Target, the propane 2-monooxygenase effector subunit MimD from an unclassified Arthrobacter: MNEMVFGSGAGSSNMCGVTLMNNQNGYVVAEVMGRKPGVKLVEFPSMIRVDSTETLTFDFAEIGEELGQDFDQTDFEEIMSTHYGRMVHFDDRTMLFANPEEAAEYIGFDLMPVQP

Starting binder, a nanobody of 125 residues: QVQLVESGGGLVQTGGSLRLSCAASGRTSSLYEMGWFRQAPGKEREFVSSIRWSSGSTFYANSVKGRFTISRDNAKNTVYLQMNSLKAEDTAVYYCAAALVSYVGPGSLRVNLYWGQGTQVTVSS

Computed backbone of the complex, before any changes:
Amino acid sequence: MNEMVFGSGAGSSNMCGVTLMNNQNGYVVAEVMGRKPGVKLVEFPSMIRVDSTETLTFDFAEIGEELGQDFDQTDFEEIMSTHYGRMVHFDDRTMLFANPEEAAEYIGFDLMPVQP
Amino acid sequence: QVQLVESGGGLVQTGGSLRLSCAASGRTSSLYEMGWFRQAPGKEREFVSSIRWSSGSTFYANSVKGRFTISRDNAKNTVYLQMNSLKAEDTAVYYCAAALVSYVGPGSLRVNLYWGQGTQVTVSS
């Protein structure tokens, strides 16, 4: 039995991702995200790609703790050049979905997390 | 910023009725949904009812269907919860909530969630 079935196409058609600048903030965000399951990093000379077949959550408190300073939506937007997938911005995080229908779970009350 | 102000809570006997109101003020142009949650002592906060602002579609927790009715006044940015046939288990602090959703770019949305201070509802036998 093969270890991998390459070329099935299922994973490549249902991905989301961002392109980050390769500055200090970009490297820190990439490092934080790369520790998470299912996240693939590809470093290029001028940029870093962060890709996933599932949801990416850029938690600003987590990133800020790693940076040693506050990190907010403006800081995130300064280092992100492009993205693909459905992006949803909150006060404390940005989420990026490979499947836009899954984003709806975070918009309506009957689908929103009710924990504080 | 959006502020939510609840009113209408109080003490009522089993089988009685109350009507809660919640008025939203401030920057409300992106208002998507308003509704009610409740929290009894020692329990987690739970969903009660909500209404989608533009469509008027309503949603109810199973425990309140048939007894509670949510409605809105769009001109006043106010949501109402009519609570009938009240039971002891309806005793809780009721919180108004509002979700604002705006388009901020290609493939990108912004969600802001606001909560009221809560109003006490106590149902006694």

Residues in both chains are numbered sequentially along the sequences shown, not by an antibody scheme. The structures, and every effect on binding described below, came from a structure prediction model and not from a laboratory experiment.

The site combined two kinds of surface. One was an exposed edge of the target's β-strand, Met87 to His89, flanked by His83, Arg86, Phe90 and Asp91. The other was a greasy patch centered on the target's Phe109, with Ile107 and Gly108 beside it. In the starting design, the binder's long third loop (CDR3) ran along the strand, and Gly107, Leu109 and Val111 paired with it backbone to backbone. Phe109 was surrounded by binder residues: Glu33 from CDR1, Phe37 and Phe47 from the framework, Ser50 from CDR2, and Ala97, Ala99 and Leu113 from CDR3. Tyr32 in CDR1 covered the target's Ile107.

### Trial 1: A99I

Ala99 sat in CDR3, where its small side chain touched the target's Phe109. The swap was predicted to boost binding, and it was carried into the working design. Ile99 kept Phe109 and added Gly108 and Met112, while the binder's Tyr32 and Tyr103 gained contacts with Phe6, Met4 and Val5. A larger greasy side chain probably covered more of this greasy patch.

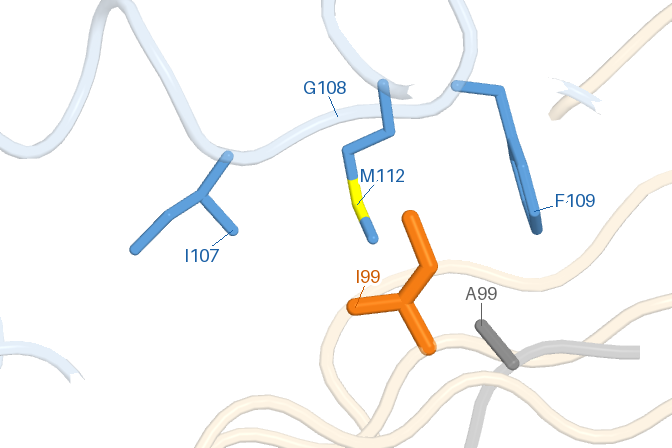
A99I in close-up, with the old side chain gray, the new one orange, and the target's Ile107, Gly108, Phe109 and Met112 blue. These views use one predicted model apiece and draw its polar contacts as dashes; the discussion ignores those that don't recur across predictions.

### Trial 2: A97N/P106N

Both residues belonged to CDR3. Ala97 rested against the target's Phe109, and Pro106 only grazed His83. Predicted affinity fell sharply, so the working design stayed as it was. Asn97 made no lasting contact, Asn106 still only grazed His83, and the binder shifted on the target, with Phe37 losing Phe109. A polar side chain at 97 was likely a poor match for Phe109, though the two swaps were not separated.

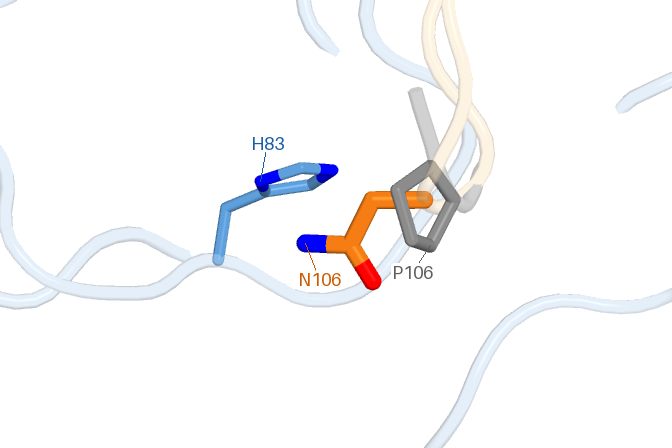
P106N in close-up, with the target's His83.

### Trial 3: G35A/L109A

Gly35, in CDR1, lay at the fringe of Phe109. Leu109, in CDR3, covered the target's Arg86 and Val88 and paired through its backbone with Met87 and His89. The calculation strongly disfavored the pair, and neither swap was kept. Ala35 now pressed on Phe109; Ala109 kept the backbone pairing but lost Arg86 and Val88, touching Met4 and Phe6 instead. Lost greasy surface at 109 may have contributed, but the trial could not separate it from the change at 35.

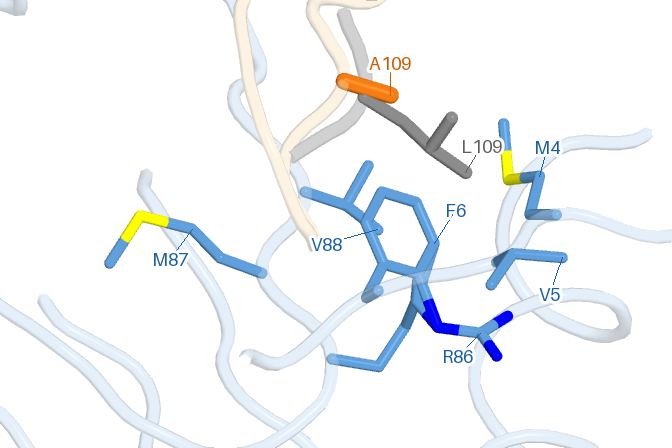
L109A in close-up, with the target's Met4, Val5, Phe6, Arg86, Met87 and Val88.

### Trial 4: Y32L/L113D

Tyr32 covered the target's Phe6 and Ile107 from CDR1, while Leu113, near the end of CDR3, lay against Phe109. A large predicted loss followed, and the working design was unchanged. The model could not place this variant reliably, so its new contacts cannot be read. One plausible factor was the negative charge of Asp113 beside greasy Phe109.

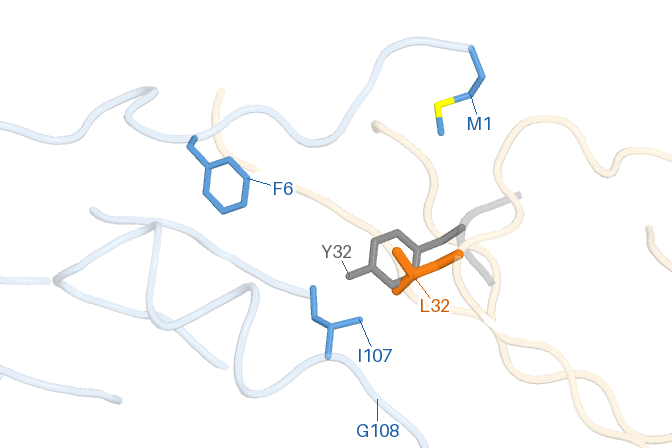
Y32L in close-up, with the target's Met1, Phe6, Ile107 and Gly108.

### Trial 5: R52K/G107D/L109A

Arg52, in CDR2, only skimmed Ile107 and Gly108. In CDR3, the backbone of Gly107 bonded to Arg86 and Met87, and Leu109 had the contacts described in Trial 3. Predicted affinity was essentially level, and the working design was retained. Asp107 formed a salt bridge with the target's Arg86, while Ala109 kept only its backbone pairing. Tyr32 and Tyr103 also lost contacts. The new pairing of opposite charges may have offset the lost contacts.

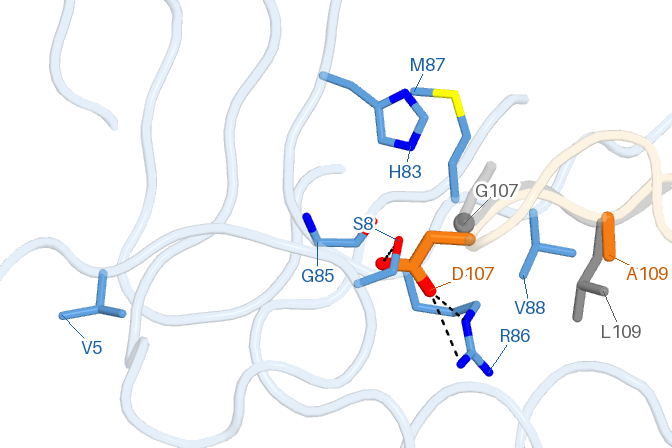
L109A and G107D in close-up, with the target's Val5, Ser8, His83, Gly85, Arg86, Met87 and Val88.

### Trial 6: S54A

Ser54, in CDR2, touched the target's Met1, and its side chain hydrogen-bonded to that residue's backbone. The swap was predicted to be harmless, with no real change in affinity, and it was not carried forward. Ala54 made no lasting contact, and Tyr103 lost its hydrogen bond to the backbone of Val5. The polar contact at Met1 seemingly contributed little.

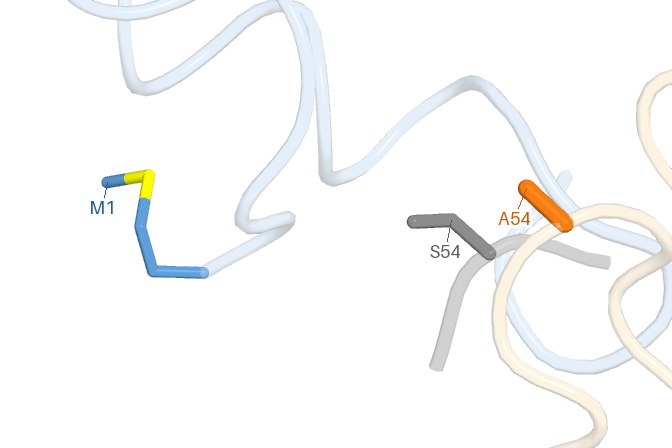
S54A in close-up, with the target's Met1.

### Trial 7: Y32A/S108T

Tyr32 still covered Phe6 and Ile107. Ser108, in CDR3, had only slight contact with His83, Arg86, Met87 and His89. The pair was predicted to be very harmful, and the working design stood. Ala32 touched nothing steadily, although Thr108 settled against Met87 and His89. Tyr103 also lost Met4 and Val5. The likeliest weakness was the loss of a large aromatic side chain at 32, which small alanine could not replace.

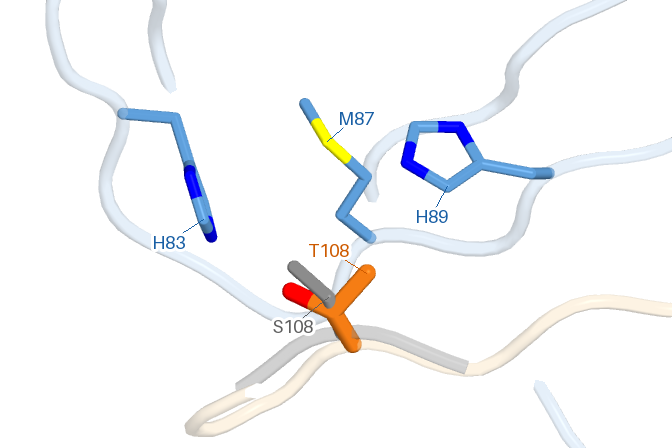
S108T in close-up, with the target's His83, Met87 and His89.

### Trial 8: S50T/A98P/G107Y

Ser50, in CDR2, touched Phe109, and Ala98 grazed it from CDR3. Gly107 held Arg86 and Met87 through its backbone. Binding was predicted to diminish greatly, and all three swaps were dropped. With no trustworthy placement of the variant, its contacts cannot explain the result. Each swap added bulk, most of all at 107, and crowding is one possibility.

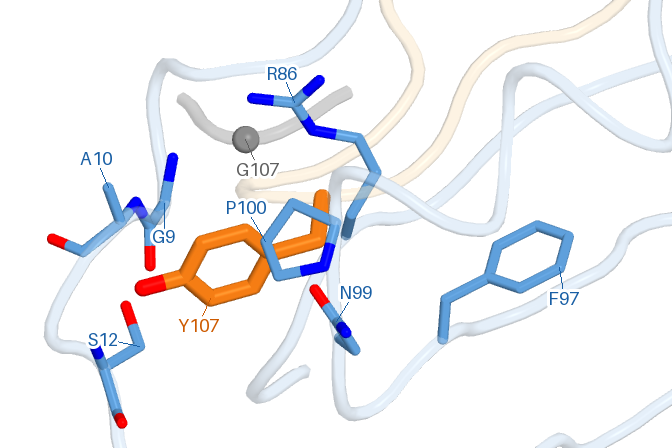
G107Y in close-up, the variant laid onto the earlier design's pose, with the target's Gly9, Ala10, Ser12, Arg86, Phe97, Asn99 and Pro100.

### Trial 9: Y103P/S108T/V111P

All three positions were in CDR3. Tyr103 lay against Met4, and its side chain hydrogen-bonded to the backbone of Val5. Ser108 made slight contacts along the strand. Val111 paired with His89 through its backbone and covered Phe90, Ile107 and Met112. The calculation put this variant far below the working design, which remained in place. Pro103 lost its contacts and Pro111 lost the backbone pairing, though Thr108 gained Met87 and His89. Proline's backbone is less able to hydrogen-bond, which fits the loss at 111.

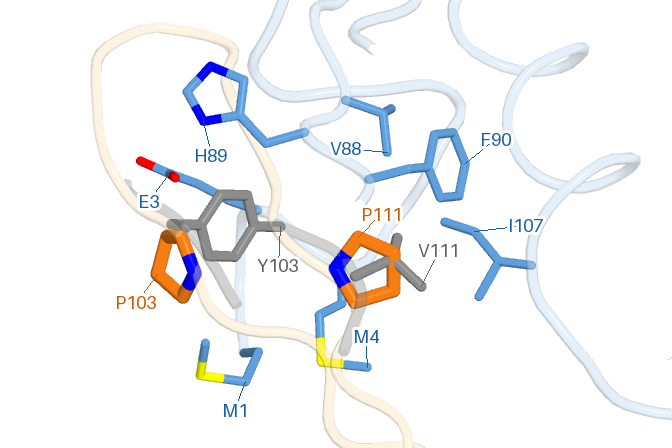
V111P and Y103P in close-up, with the target's Met1, Glu3, Met4, Val88, His89, Phe90 and Ile107.

### Trial 10: Y103P/V111P/L113D

Tyr103 and Val111 had the same roles as in Trial 9, and Leu113 lay against Phe109. Again the predicted loss was large, and nothing was kept. The binder shifted, Pro111 no longer paired with His89, and neither Pro103 nor Asp113 made a lasting contact. Asp113 probably suited the greasy patch badly, but its share of the loss cannot be separated from that of the prolines.

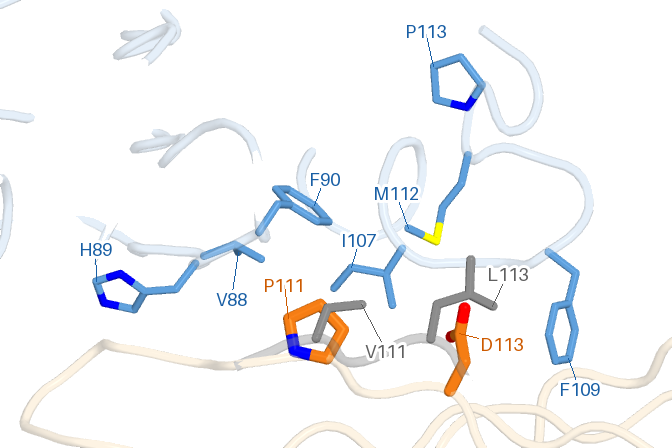
V111P and L113D in close-up, with the target's Val88, His89, Phe90, Ile107, Phe109, Met112 and Pro113.

### Trial 11: F59R/L113K

Phe59, at the edge of CDR2, had no lasting contact with the target, while Leu113 covered Phe109. This pair was favored by the calculation, a plain gain, and both swaps entered the working design. The side chain of Arg59 hydrogen-bonded to the backbone of Phe109 and reached Leu111, which Phe47 now touched too. Lys113 stayed against Phe109. Arginine's long polar side chain likely found a use where phenylalanine had none, though the gain belongs to the pair.

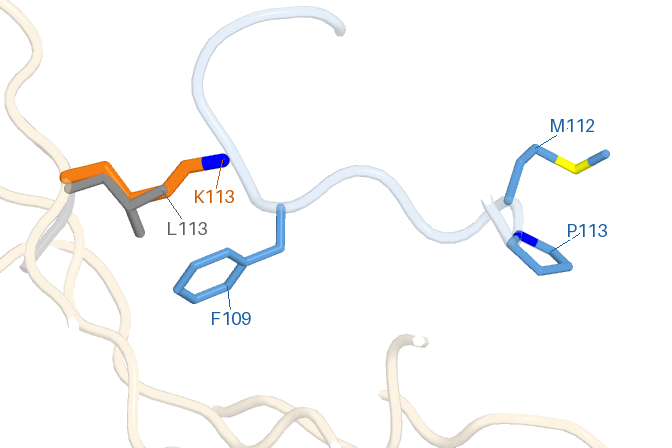
L113K in close-up, with the target's Phe109, Met112 and Pro113.

### Trial 12: E33N/G35S/A98W

Glu33, in CDR1, lay against Phe109, and its side chain hydrogen-bonded to that residue's backbone. Gly35 and Ala98 only brushed the same phenylalanine. Predicted affinity dropped steeply, leaving the working design intact. The model gave no dependable placement, so no new contacts can be described. Tryptophan is far larger than alanine, and crowding at 98 may have played a part.

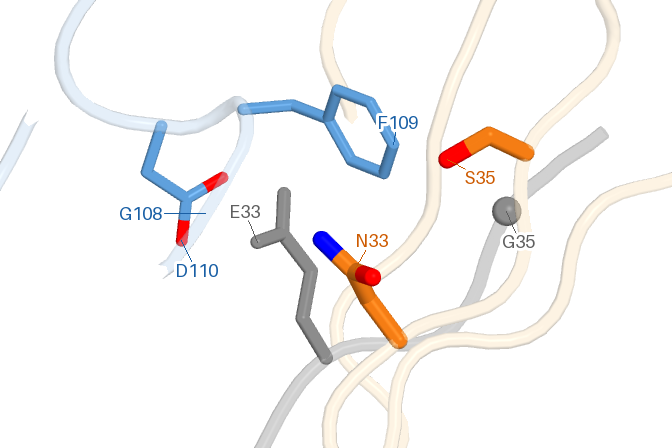
E33N and G35S in close-up, with the target's Gly108, Phe109 and Asp110.

### Trial 13: Y32D/G107I

Tyr32 now covered only the target's Ile107, and Gly107 of the binder paired with Met87 through its backbone. The swaps were predicted to be badly damaging, and the working design was kept. Asp32 scarcely met the target's Ile107. The binder's new Ile107 touched His83 and preserved the Met87 pairing, but Glu33 lost its hydrogen bond to Phe109. A charged side chain at 32 was probably a poor partner for greasy isoleucine.

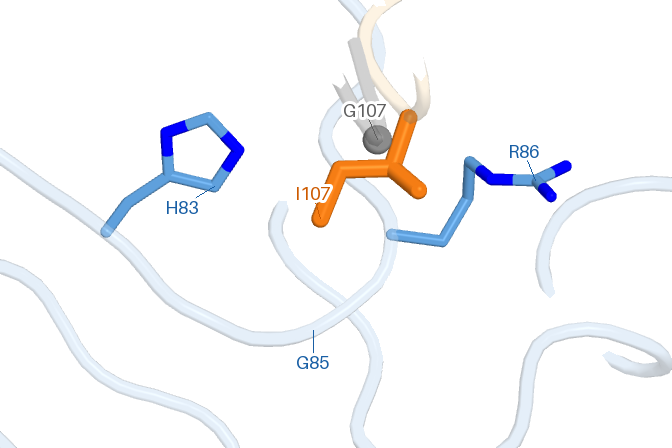
G107I in close-up, with the target's His83, Gly85 and Arg86.

### Trial 14: I99M/S108Y

Ile99, carried forward from Trial 1, covered Gly108 and Phe109. Ser108 had light contact with His83, Met87 and His89. The calculation heavily disfavored the pair, so both residues stayed as they were. The variant could not be placed with confidence, and its contacts offer no explanation. Tyrosine is much bulkier than serine and may not have fitted against the strand.

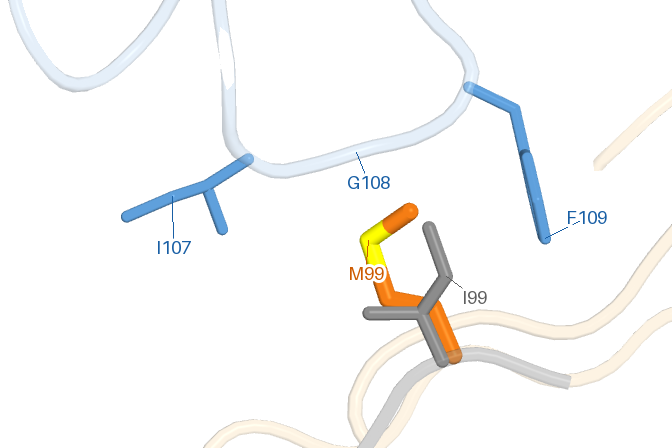
I99M in close-up, with the target's Ile107, Gly108 and Phe109.

### Trial 15: S102D/G107A/S108T

Ser102, in CDR3, had no lasting contact with the target. Gly107 paired with Met87 through its backbone, and Ser108 lightly touched His83, Met87 and His89. Predicted affinity rose plainly, and all three swaps were carried forward. Asp102 still touched nothing. Ala107 kept Met87 and added a backbone hydrogen bond to Arg86, while Thr108 settled against Met87 and His89. Ile99 gained the target's Ile107, Pro106 a backbone bond to His83, and Arg110 a hydrogen bond to Gln73. Threonine's slightly larger side chain may have helped, but no single swap can be credited.

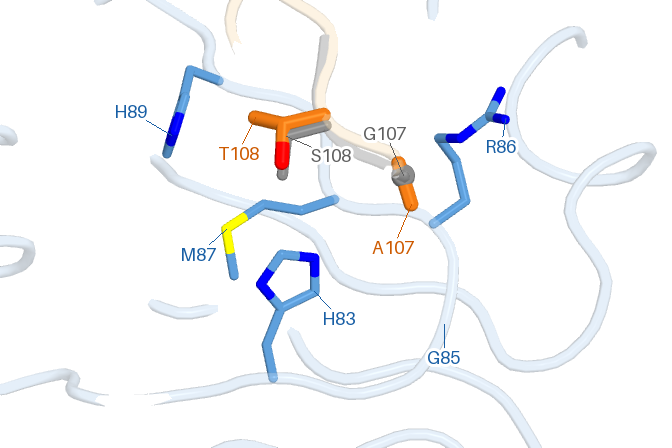
G107A and S108T in close-up, with the target's His83, Gly85, Arg86, Met87 and His89.

### The final design

The working design after Trial 15 was the best of the run, with a large predicted gain over the start. It carried A99I, F59R, L113K, S102D, G107A and S108T.

Final binder: QVQLVESGGGLVQTGGSLRLSCAASGRTSSLYEMGWFRQAPGKEREFVSSIRWSSGSTRYANSVKGRFTISRDNAKNTVYLQMNSLKAEDTAVYYCAAILVDYVGPATLRVNKYWGQGTQVTVSS

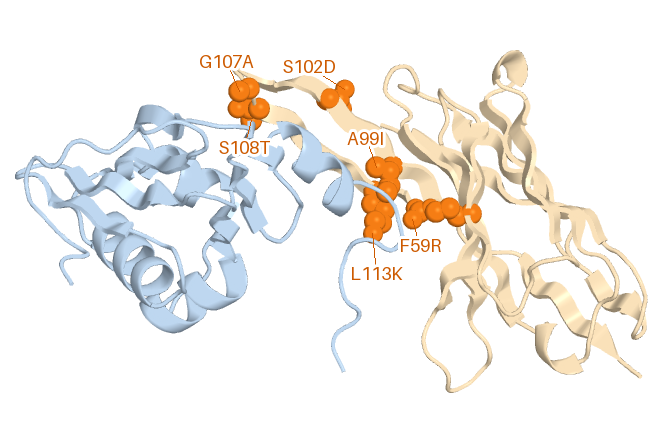
The whole final complex, with the target pale blue, the binder pale orange, and the side chains that differ from the start shown as orange spheres.

### What this target wants from a binder

The predictions favor a binder that covers Phe109 and also pairs with the strand edge. Around Phe109, position 99 has the clearest lesson: isoleucine beat alanine when tested alone. Position 97 appears to want a small, nonpolar residue, though asparagine was tried only alongside P106N. At 113, lysine was accepted with F59R, whereas aspartate appeared in two poor combinations. Arg59 looks useful for its hydrogen bond to the backbone of Phe109.

At 32, the predictions favor keeping tyrosine over the target's Ile107. Leucine, alanine and aspartate all came with large losses, though always beside another swap.

Along the strand, the backbone pairing of 107, 109 and 111 deserves protection. Proline at 111 removed part of it in both trials that included it. Position 107 accepted alanine in the final design and aspartate at no net cost, while tyrosine and isoleucine appeared only in poor combinations. Threonine at 108 gained strand contacts in every trial, but did not rescue harmful partners. Leu109 is less settled, since alanine there came with a large loss once and no real change once. Arg110 was never swapped, but its predicted salt bridge with Asp91 is a reason to keep it.

The features to avoid are negative charge against the greasy patch at 32 or 113, proline at 111, and bulky additions at 98 or 107. Most of these cautions rest on combined swaps, so they are best tested one at a time.